User: The target is bacterial cytochrome c oxidase subunit II, and the binder is a nanobody, numbered sequentially along its chain.

Target sequence: MKRRAFLALLVASAAWADEPAPRVIPISARKFEFSPAELELKLGEPVVLELTTEDVHMGFDAPALGLHADILPGRVARVPFTPDKPGSFEFACDVFCGSGHEEMSGVIKVRS

Starting nanobody: EVQLVESGGGLVQAGGSLRLSCVASGITIGDNIMAWYRQPPGNERDWVATIYGDVTAYADSVKGRFTVSRDNAKNTLYLQMNSLEPEDTATYYCWDVTAKIWGQGTLVTVSS

A model of the two together, with the target as the first chain:
């Protein structure tokens, strides 16, 4: 006689961990700079980059950290990120924005 | 070979309308971020509009007059240009932001 055992699936209510909210770091882009152009983060520190543009469609690319966003006027691009290695990592605008485009960069410094 | 080919440019009187098309071949534009740029005579290329999923954004100079859209079944990006002004005279370029591919351009001349 086959009995179908009903596994009572205990839906454990995942209590939201009482972890602190990630640090929000606003970064503003305009022709031809990021502000701030230098960030200092701690290894393992959860952050959210809040990217805005003051003029045109801009890019944000930090390939060594695997970060990318397109920044559109009138919107906030939110990039959650937790640094997992120490060092200095460049970021740049990777969308054409004019003749100063190639010099539009910054650095993320992650300390242990 | 991957190509973006613009069409629909021409001579139009101020106040008139044009619809530009950008047909992609060798690549599917799908969910790619697509943009229109323009290069007025004697000037550098300027951002006009971006489409990103169901989100659109426009340069202030064209807002309310231009509409970007796409038809994924035709692998085509569009720019509807209404209430054209002489200042809109430029070569218009399609840009696949995701794939980093420019089109060849189509000339729009708006006469007073």
């Amino acid at each position: 006689m086959k009995r179908r055992a009903f596994l009572a699936l205990l839906v454990a209510s995942a209590a939201w961990a009482d972890e602190p909210a990630p640090r929000v770091i606003p970064i503003s882009a305009r022709k031809f700079e990021f502000s701030p152009a230098e960030l200092e983060l701690k290894l393992g520190e959860p952050v959210v980059l809040e990217l805005t543009t003051e003029d045109v469609h801009m890019g944000f690319d930090a390939p060594a950290l695997g970060l990318h966003a397109d920044i559109l006027p009138g919107r906030v691009a939110r990039v959650p990120f937790t640094p997992d290695k120490p060092g200095s990592f460049e970021f740049a605008c990777d969308v054409f924005c004019g003749s100063g485009h190639e010099e539009m960069s910054g650095v993320i410094k992650v300390r242990s | 070979e991957v190509q973006l080919v613009e069409s629909g440019g021409g001579l139009v009187q101020a106040g008139g309308s044009l619809r530009l098309s950008c047909v992609a071949s060798g690549i599917t534009i799908g969910d790619n971020i697509m943009a229109w740029y323009r290069q007025p005579p004697g000037n550098e290329r300027d951002w006009v509009a971006t489409i990103y999923g169901d989100v659109t954004a426009y340069a202030d100079s064209v807002k309310g007059r231009f509409t970007v859209s796409r038809d994924n079944a035709k692998n085509t990006l569009y720019l509807q240009m209404n209430s054209l002004e002489p200042e809109d005279t430029a070569t218009y370029y399609c840009w696949d932001v995701t794939a980093k591919i420019w089109g060849q351009g189509t000339l729009v001349t708006v006469s007073s």

Expert: All the structures and binding effects discussed here come from computation rather than measurement.

User: The first round makes two replacements, I33E in CDR1 and V97Y in CDR3. What happens?

Expert: The variant comes out far behind the starting design in the prediction. In that parent, the binder's I33 rests against the target's D70, and its V97 against the target's H57. The variant has no reliable pose, so its contacts are unknown. Glutamate may be repelled by D70, and tyrosine may be too bulky beside H57, but their effects cannot be separated.

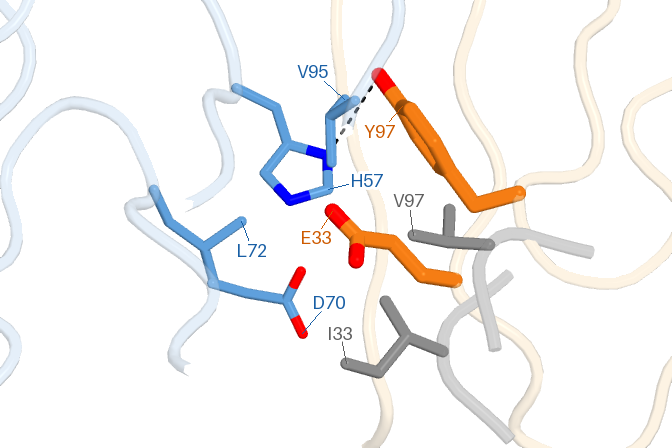
V97Y and I33E near the target's H57, D70, L72 and V95, with old side chains gray, new ones orange and target residues blue. Throughout, dashed lines are the polar contacts of just the one model drawn; the description keeps to bonds found in a majority of the models.

User: What about V55Y, in CDR2?

Expert: It comes out level with the parent in the prediction. The binder's V55 lies against the target's R75. Tyrosine keeps that contact, reaches the target's L72 and P73, and hydrogen-bonds to the P73 backbone. Elsewhere, the binder's T50 loses its packing against the target's H57 and L72, and the binder's K100 loses a hydrogen bond to the backbone of the target's D94. Gains and losses may cancel, and the parent stays.

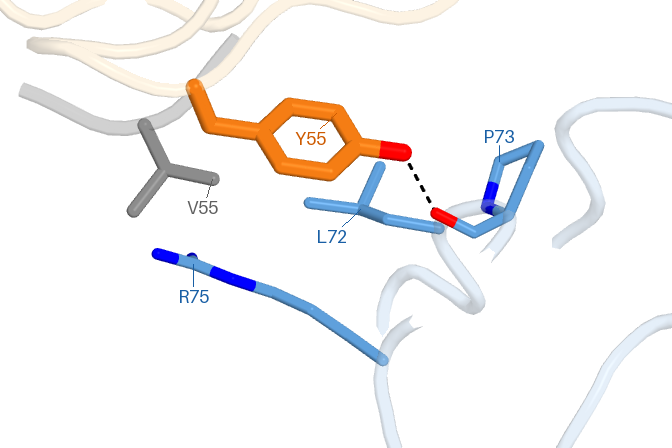
V55Y with the target's L72, P73 and R75.

User: And V55L at the same position?

Expert: The prediction puts it about even with the parent, so it is not kept. Leucine leans on the target's R75 just as valine does, and its extra carbon finds no new partner.

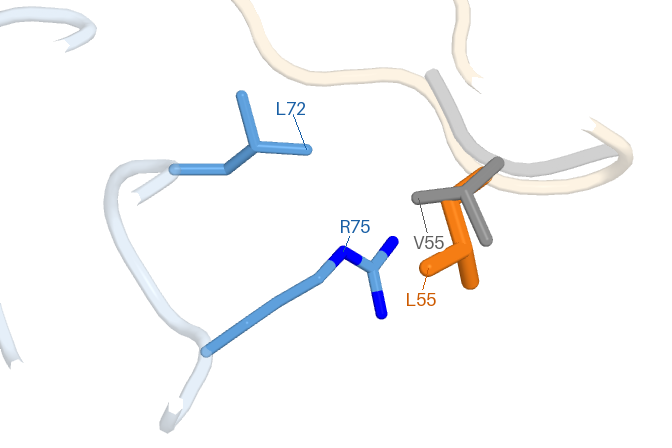
V55L with the target's L72 and R75.

User: How does V97H fare?

Expert: Far behind the parent in the prediction. Valine's contact with the target's H57 gives way to a complex that cannot be placed with confidence. Since this is the only replacement, the loss belongs to the binder's position 97. A ring may simply need more room than this spot offers.

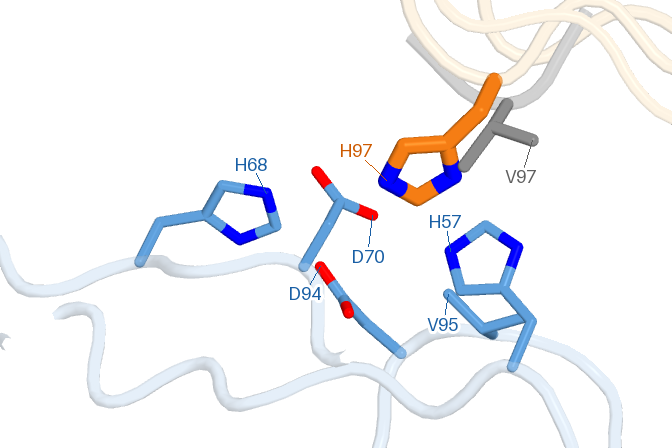
V97H with the target's H57, H68, D70, D94 and V95.

User: Next come T50N in CDR2 and K100E in CDR3.

Expert: Together they fall far behind in the prediction. The parent's T50 hydrogen-bonds to the target's H57 and nestles against H57 and L72, while its K100 makes a salt bridge and a backbone hydrogen bond with the target's D94. No dependable pose emerges for the variant. Glutamate would put like charges together at D94, and asparagine may not reproduce threonine's fit, so either could be responsible.

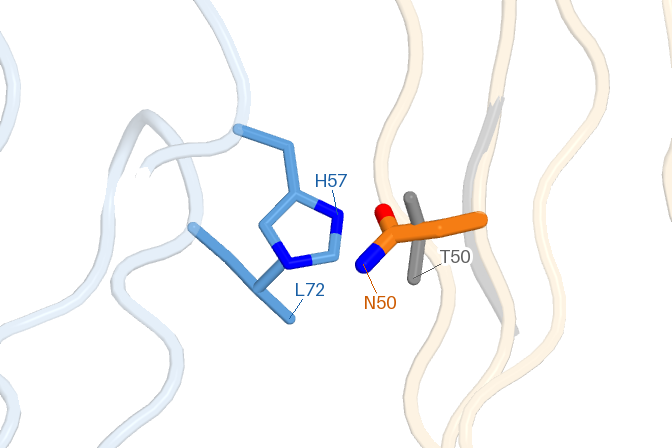
T50N with the target's H57 and L72, the variant laid onto the parent's pose.

User: What do V55A and K100Y do together?

Expert: This pair comes out behind the parent in the prediction, and its position on the target is uncertain. Alanine offers less surface than valine to the target's R75, and tyrosine lacks the positive charge that pairs lysine with the target's D94. Both are plausible costs, though neither is isolated.

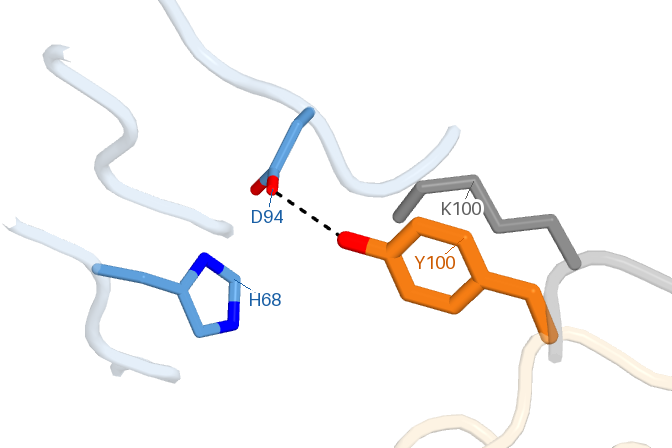
K100Y with the target's H68 and D94.

User: And V55A with V97F?

Expert: In the prediction, that lands far behind. The parent's valines touch the target's R75 and H57 respectively, but the variant settles into no trustworthy arrangement. Phenylalanine is another ring at the binder's position 97, which fits the idea of crowding, although the alanine may contribute too.

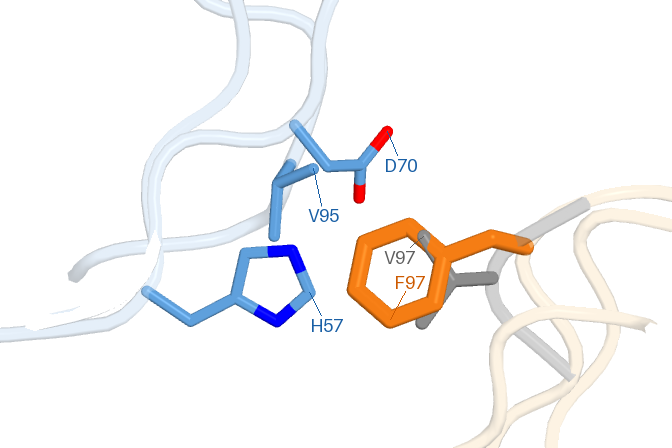
V97F with the target's H57, D70 and V95, the variant laid onto the parent's pose.

User: What is the outcome for T50M with K100Y?

Expert: They trail the parent by a wide margin in the prediction, with no pose firm enough to interpret. Methionine lacks the hydroxyl that threonine offers the target's H57, and tyrosine cannot form lysine's salt bridge to the target's D94. Removing both polar attachments could explain the result.

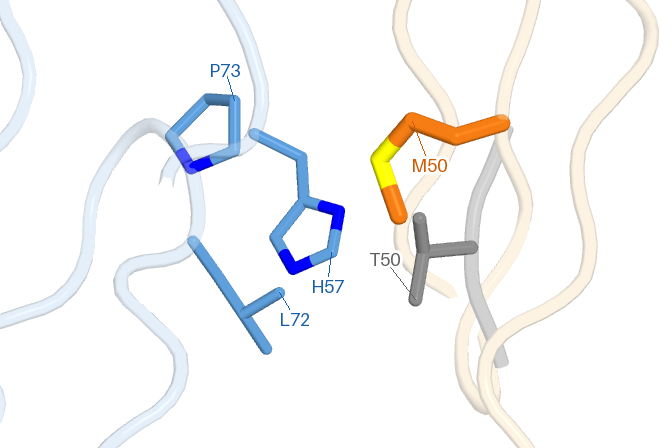
T50M with the target's H57, L72 and P73.

User: The next round pairs V55F with V97I.

Expert: It finishes far behind in the prediction. Both replacements enlarge a valine, the first beside the target's R75 and the second beside its H57, and the resulting pose is unreliable. The binder's position 55 has already accommodated tyrosine and leucine, so suspicion falls more on I97. That is an inference, since phenylalanine lacks tyrosine's hydrogen-bonding group and is not tested alone.

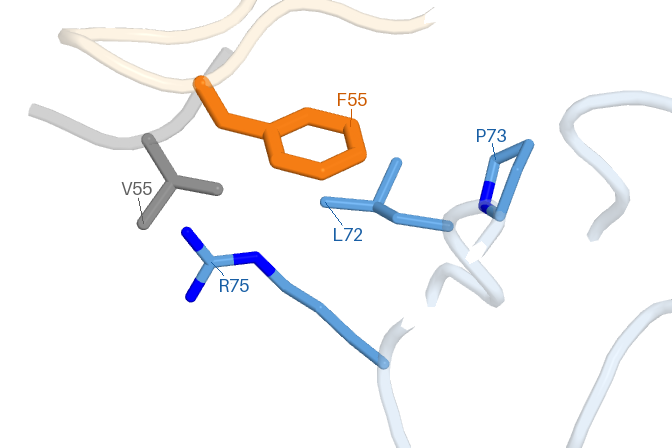
V55F with the target's L72, P73 and R75.

User: How about Y52F and V55L, both in CDR2?

Expert: They come out neither ahead nor behind in the prediction, and the parent stays. The binder's Y52 sits against the target's L72, whereas phenylalanine only grazes it. Leucine again preserves the contact with the target's R75. Neither the tyrosine's hydroxyl nor its snug contact with L72 appears essential.

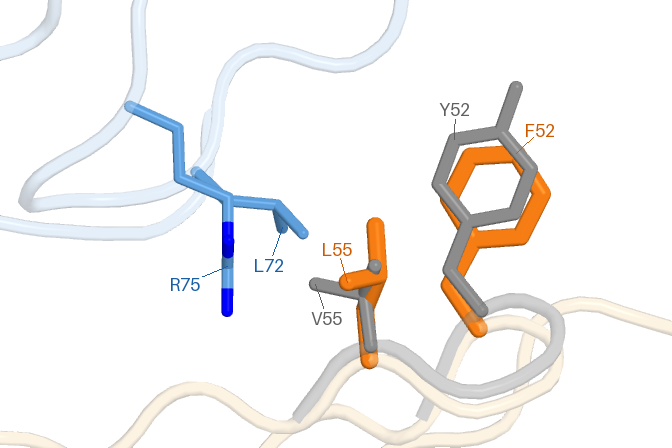
V55L and Y52F with the target's L72 and R75.

User: What if V55L is combined with T50I?

Expert: Then the design comes out far behind in the prediction and has no well-defined pose. V55L alone makes little difference, which points to T50I. Isoleucine is branched like threonine, but it is larger and cannot hydrogen-bond to the target's H57. The site probably needs the hydroxyl, the small size or both.

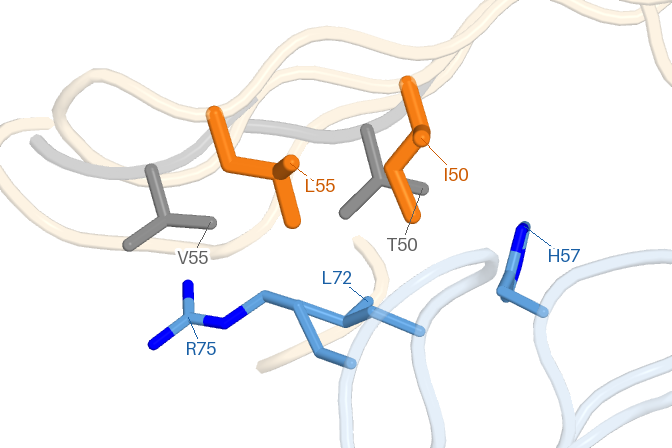
T50I and V55L with the target's H57, L72 and R75.

User: And I33V with T50P?

Expert: The prediction places this pair far behind the parent, leaving the new contacts unresolved. Valine shortens the side chain that meets the target's D70. Proline removes the hydroxyl that bonds to the target's H57 and may distort the binder's strand. The pattern at position 50 makes proline the likelier cause, without clearing the valine.

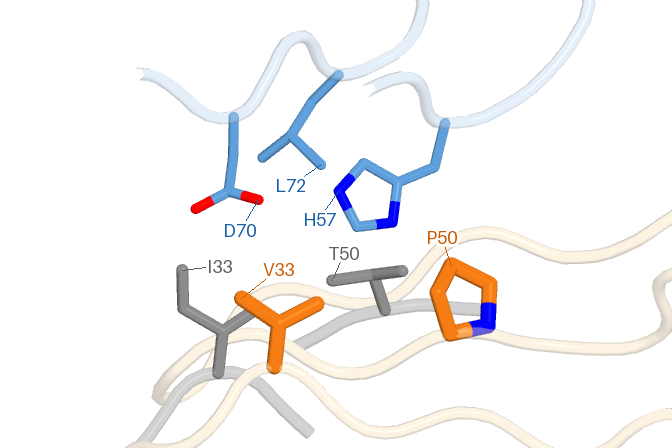
T50P and I33V with the target's H57, D70 and L72.

User: Now A57V in CDR2, along with V97S.

Expert: This variant comes out ahead in the prediction and becomes the parent, carrying both replacements forward. At the binder's position 97, serine trades valine's contact with the target's H57 for a hydrogen bond to the target's D70. A small hydroxyl-bearing side chain is a natural partner for a carboxylate. The binder's A57 only brushes the target's L72 and P73, and valine does much the same while also skimming R75. The new hydrogen bond is the more obvious explanation, but this round cannot divide the credit.

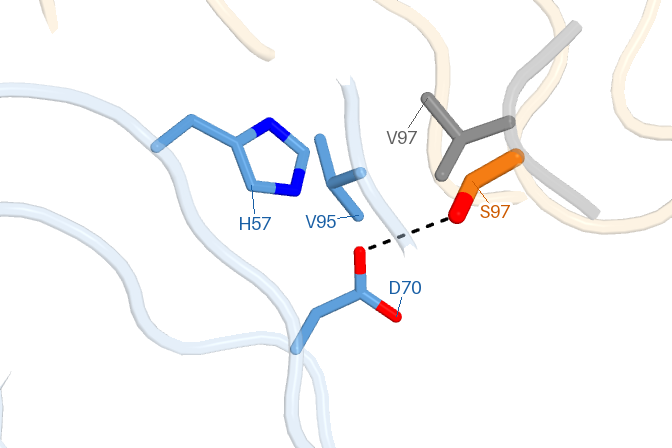
V97S with the target's H57, D70 and V95.

User: What does V55Y do on this parent?

Expert: Here it comes out far ahead in the prediction, and it is kept. Where valine meets only the target's R75, tyrosine lies against L72 and R75 and hydrogen-bonds to the P73 backbone. The binder's Y52 now reaches R75, and its V57 settles against P73. Meanwhile, the binder's Y37 loses its hydrogen bond to the backbone of the target's F96, and its W102 loses contact with that residue.

The same replacement makes no headway on the starting design. This time the binder's T50 and K100 give up nothing, and the neighbors in CDR2 gain contacts, so V57, S97 or both may let the tyrosine fit at less cost. A neutral replacement can be worth revisiting once its surroundings change.

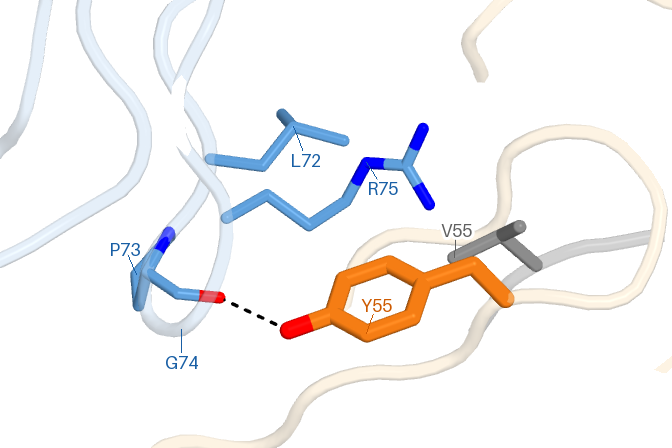
V55Y with the target's L72, P73, G74 and R75.

User: What about D31N in CDR1 together with Y52D?

Expert: They move ahead in the prediction, and both pass into the new parent. The binder's Y52 rests against the target's L72 and R75, and aspartate exchanges that packing for a salt bridge with R75, answering its positive charge. The binder's residue 31 has no lasting contact with the target as either aspartate or asparagine. The salt bridge is therefore the likelier source of the gain, though an indirect effect of D31N remains possible.

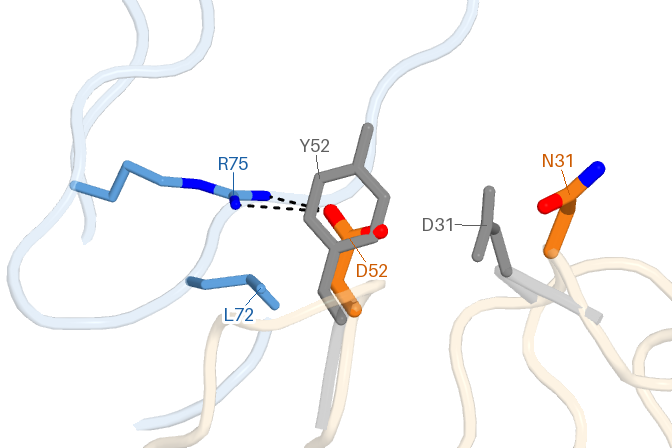
Y52D and D31N with the target's L72 and R75.

User: Next is A35M in CDR1 with D52V.

Expert: That combination drops far behind the parent in the prediction, and no convincing pose remains. Valine cannot keep aspartate's salt bridge to the target's R75. The binder's A35 lies just within reach of the target's H57, so a long methionine could crowd that area. Either or both may account for the loss.

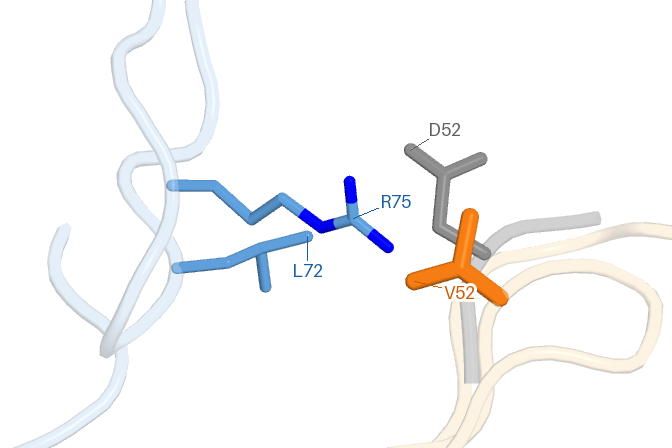
D52V with the target's L72 and R75.

User: And S97V, which restores the original residue?

Expert: It comes out behind in the prediction, so serine stays. Valine returns to the target's H57 and forfeits the hydrogen bond to the target's D70. The binder's Y37 regains its bond to the backbone of the target's F96, but that does not make up the difference. This single replacement shows that the prediction prefers serine to valine in this parent, probably because of the bond to D70.

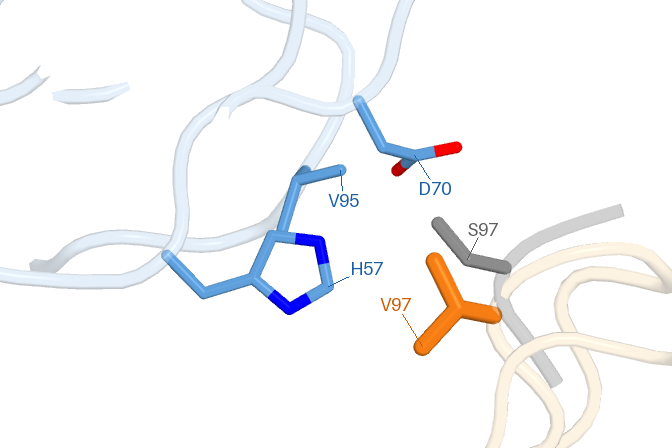
S97V with the target's H57, D70 and V95.

User: Which design is best overall, and what does this target want from a binder?

Expert: The best carries D31N, Y52D, V55Y, A57V and V97S. It comes out far ahead of the starting design in the prediction, with a confidently modelled interface.

Final nanobody: EVQLVESGGGLVQAGGSLRLSCVASGITIGNNIMAWYRQPPGNERDWVATIDGDYTVYADSVKGRFTVSRDNAKNTLYLQMNSLEPEDTATYYCWDSTAKIWGQGTLVTVSS

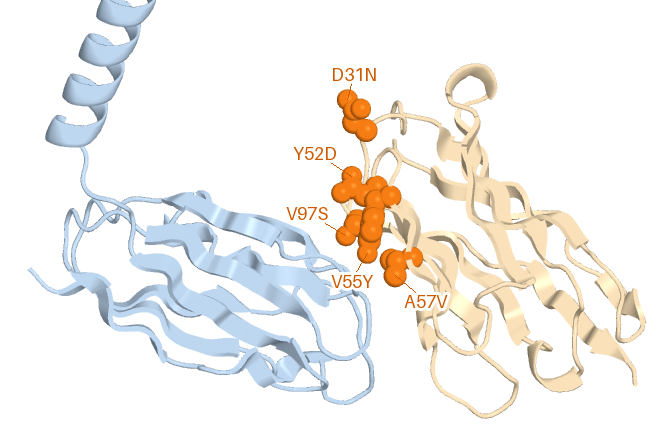
The whole final complex, with the target pale blue, the binder pale orange and the side chains that differ from the start as orange spheres.

The predictions favor a CDR2 that fits the target's loop from L72 to R75. On the binder, that means aspartate at 52 to pair with R75, tyrosine at 55 to cover L72 and R75 and bond to the P73 backbone, and valine at 57 against P73. The tyrosine's benefit appears only with V57 and S97 in place, and V57 is never tested alone.

They also favor small hydroxyl-bearing side chains near the target's H57 and D70: the binder's T50 bonds to the first and its S97 to the second. The binder's I33 lies against D70 as well, and its K100 supplies a positive charge for the target's D94. The framework completes the modelled interface, with W47 against the target's V56, H57 and P73, R45 and W102 against its F96, and E44 touching its G98 and hydrogen-bonding to its S99. These framework positions are never varied, so their preferences are unknown.

The predictions argue against anything larger than valine at the binder's position 97, against replacing T50, and against removing the charge of K100 or D52. Most of those warnings rest on paired replacements, and the clearest individual cases are against histidine at 97 and isoleucine at 50.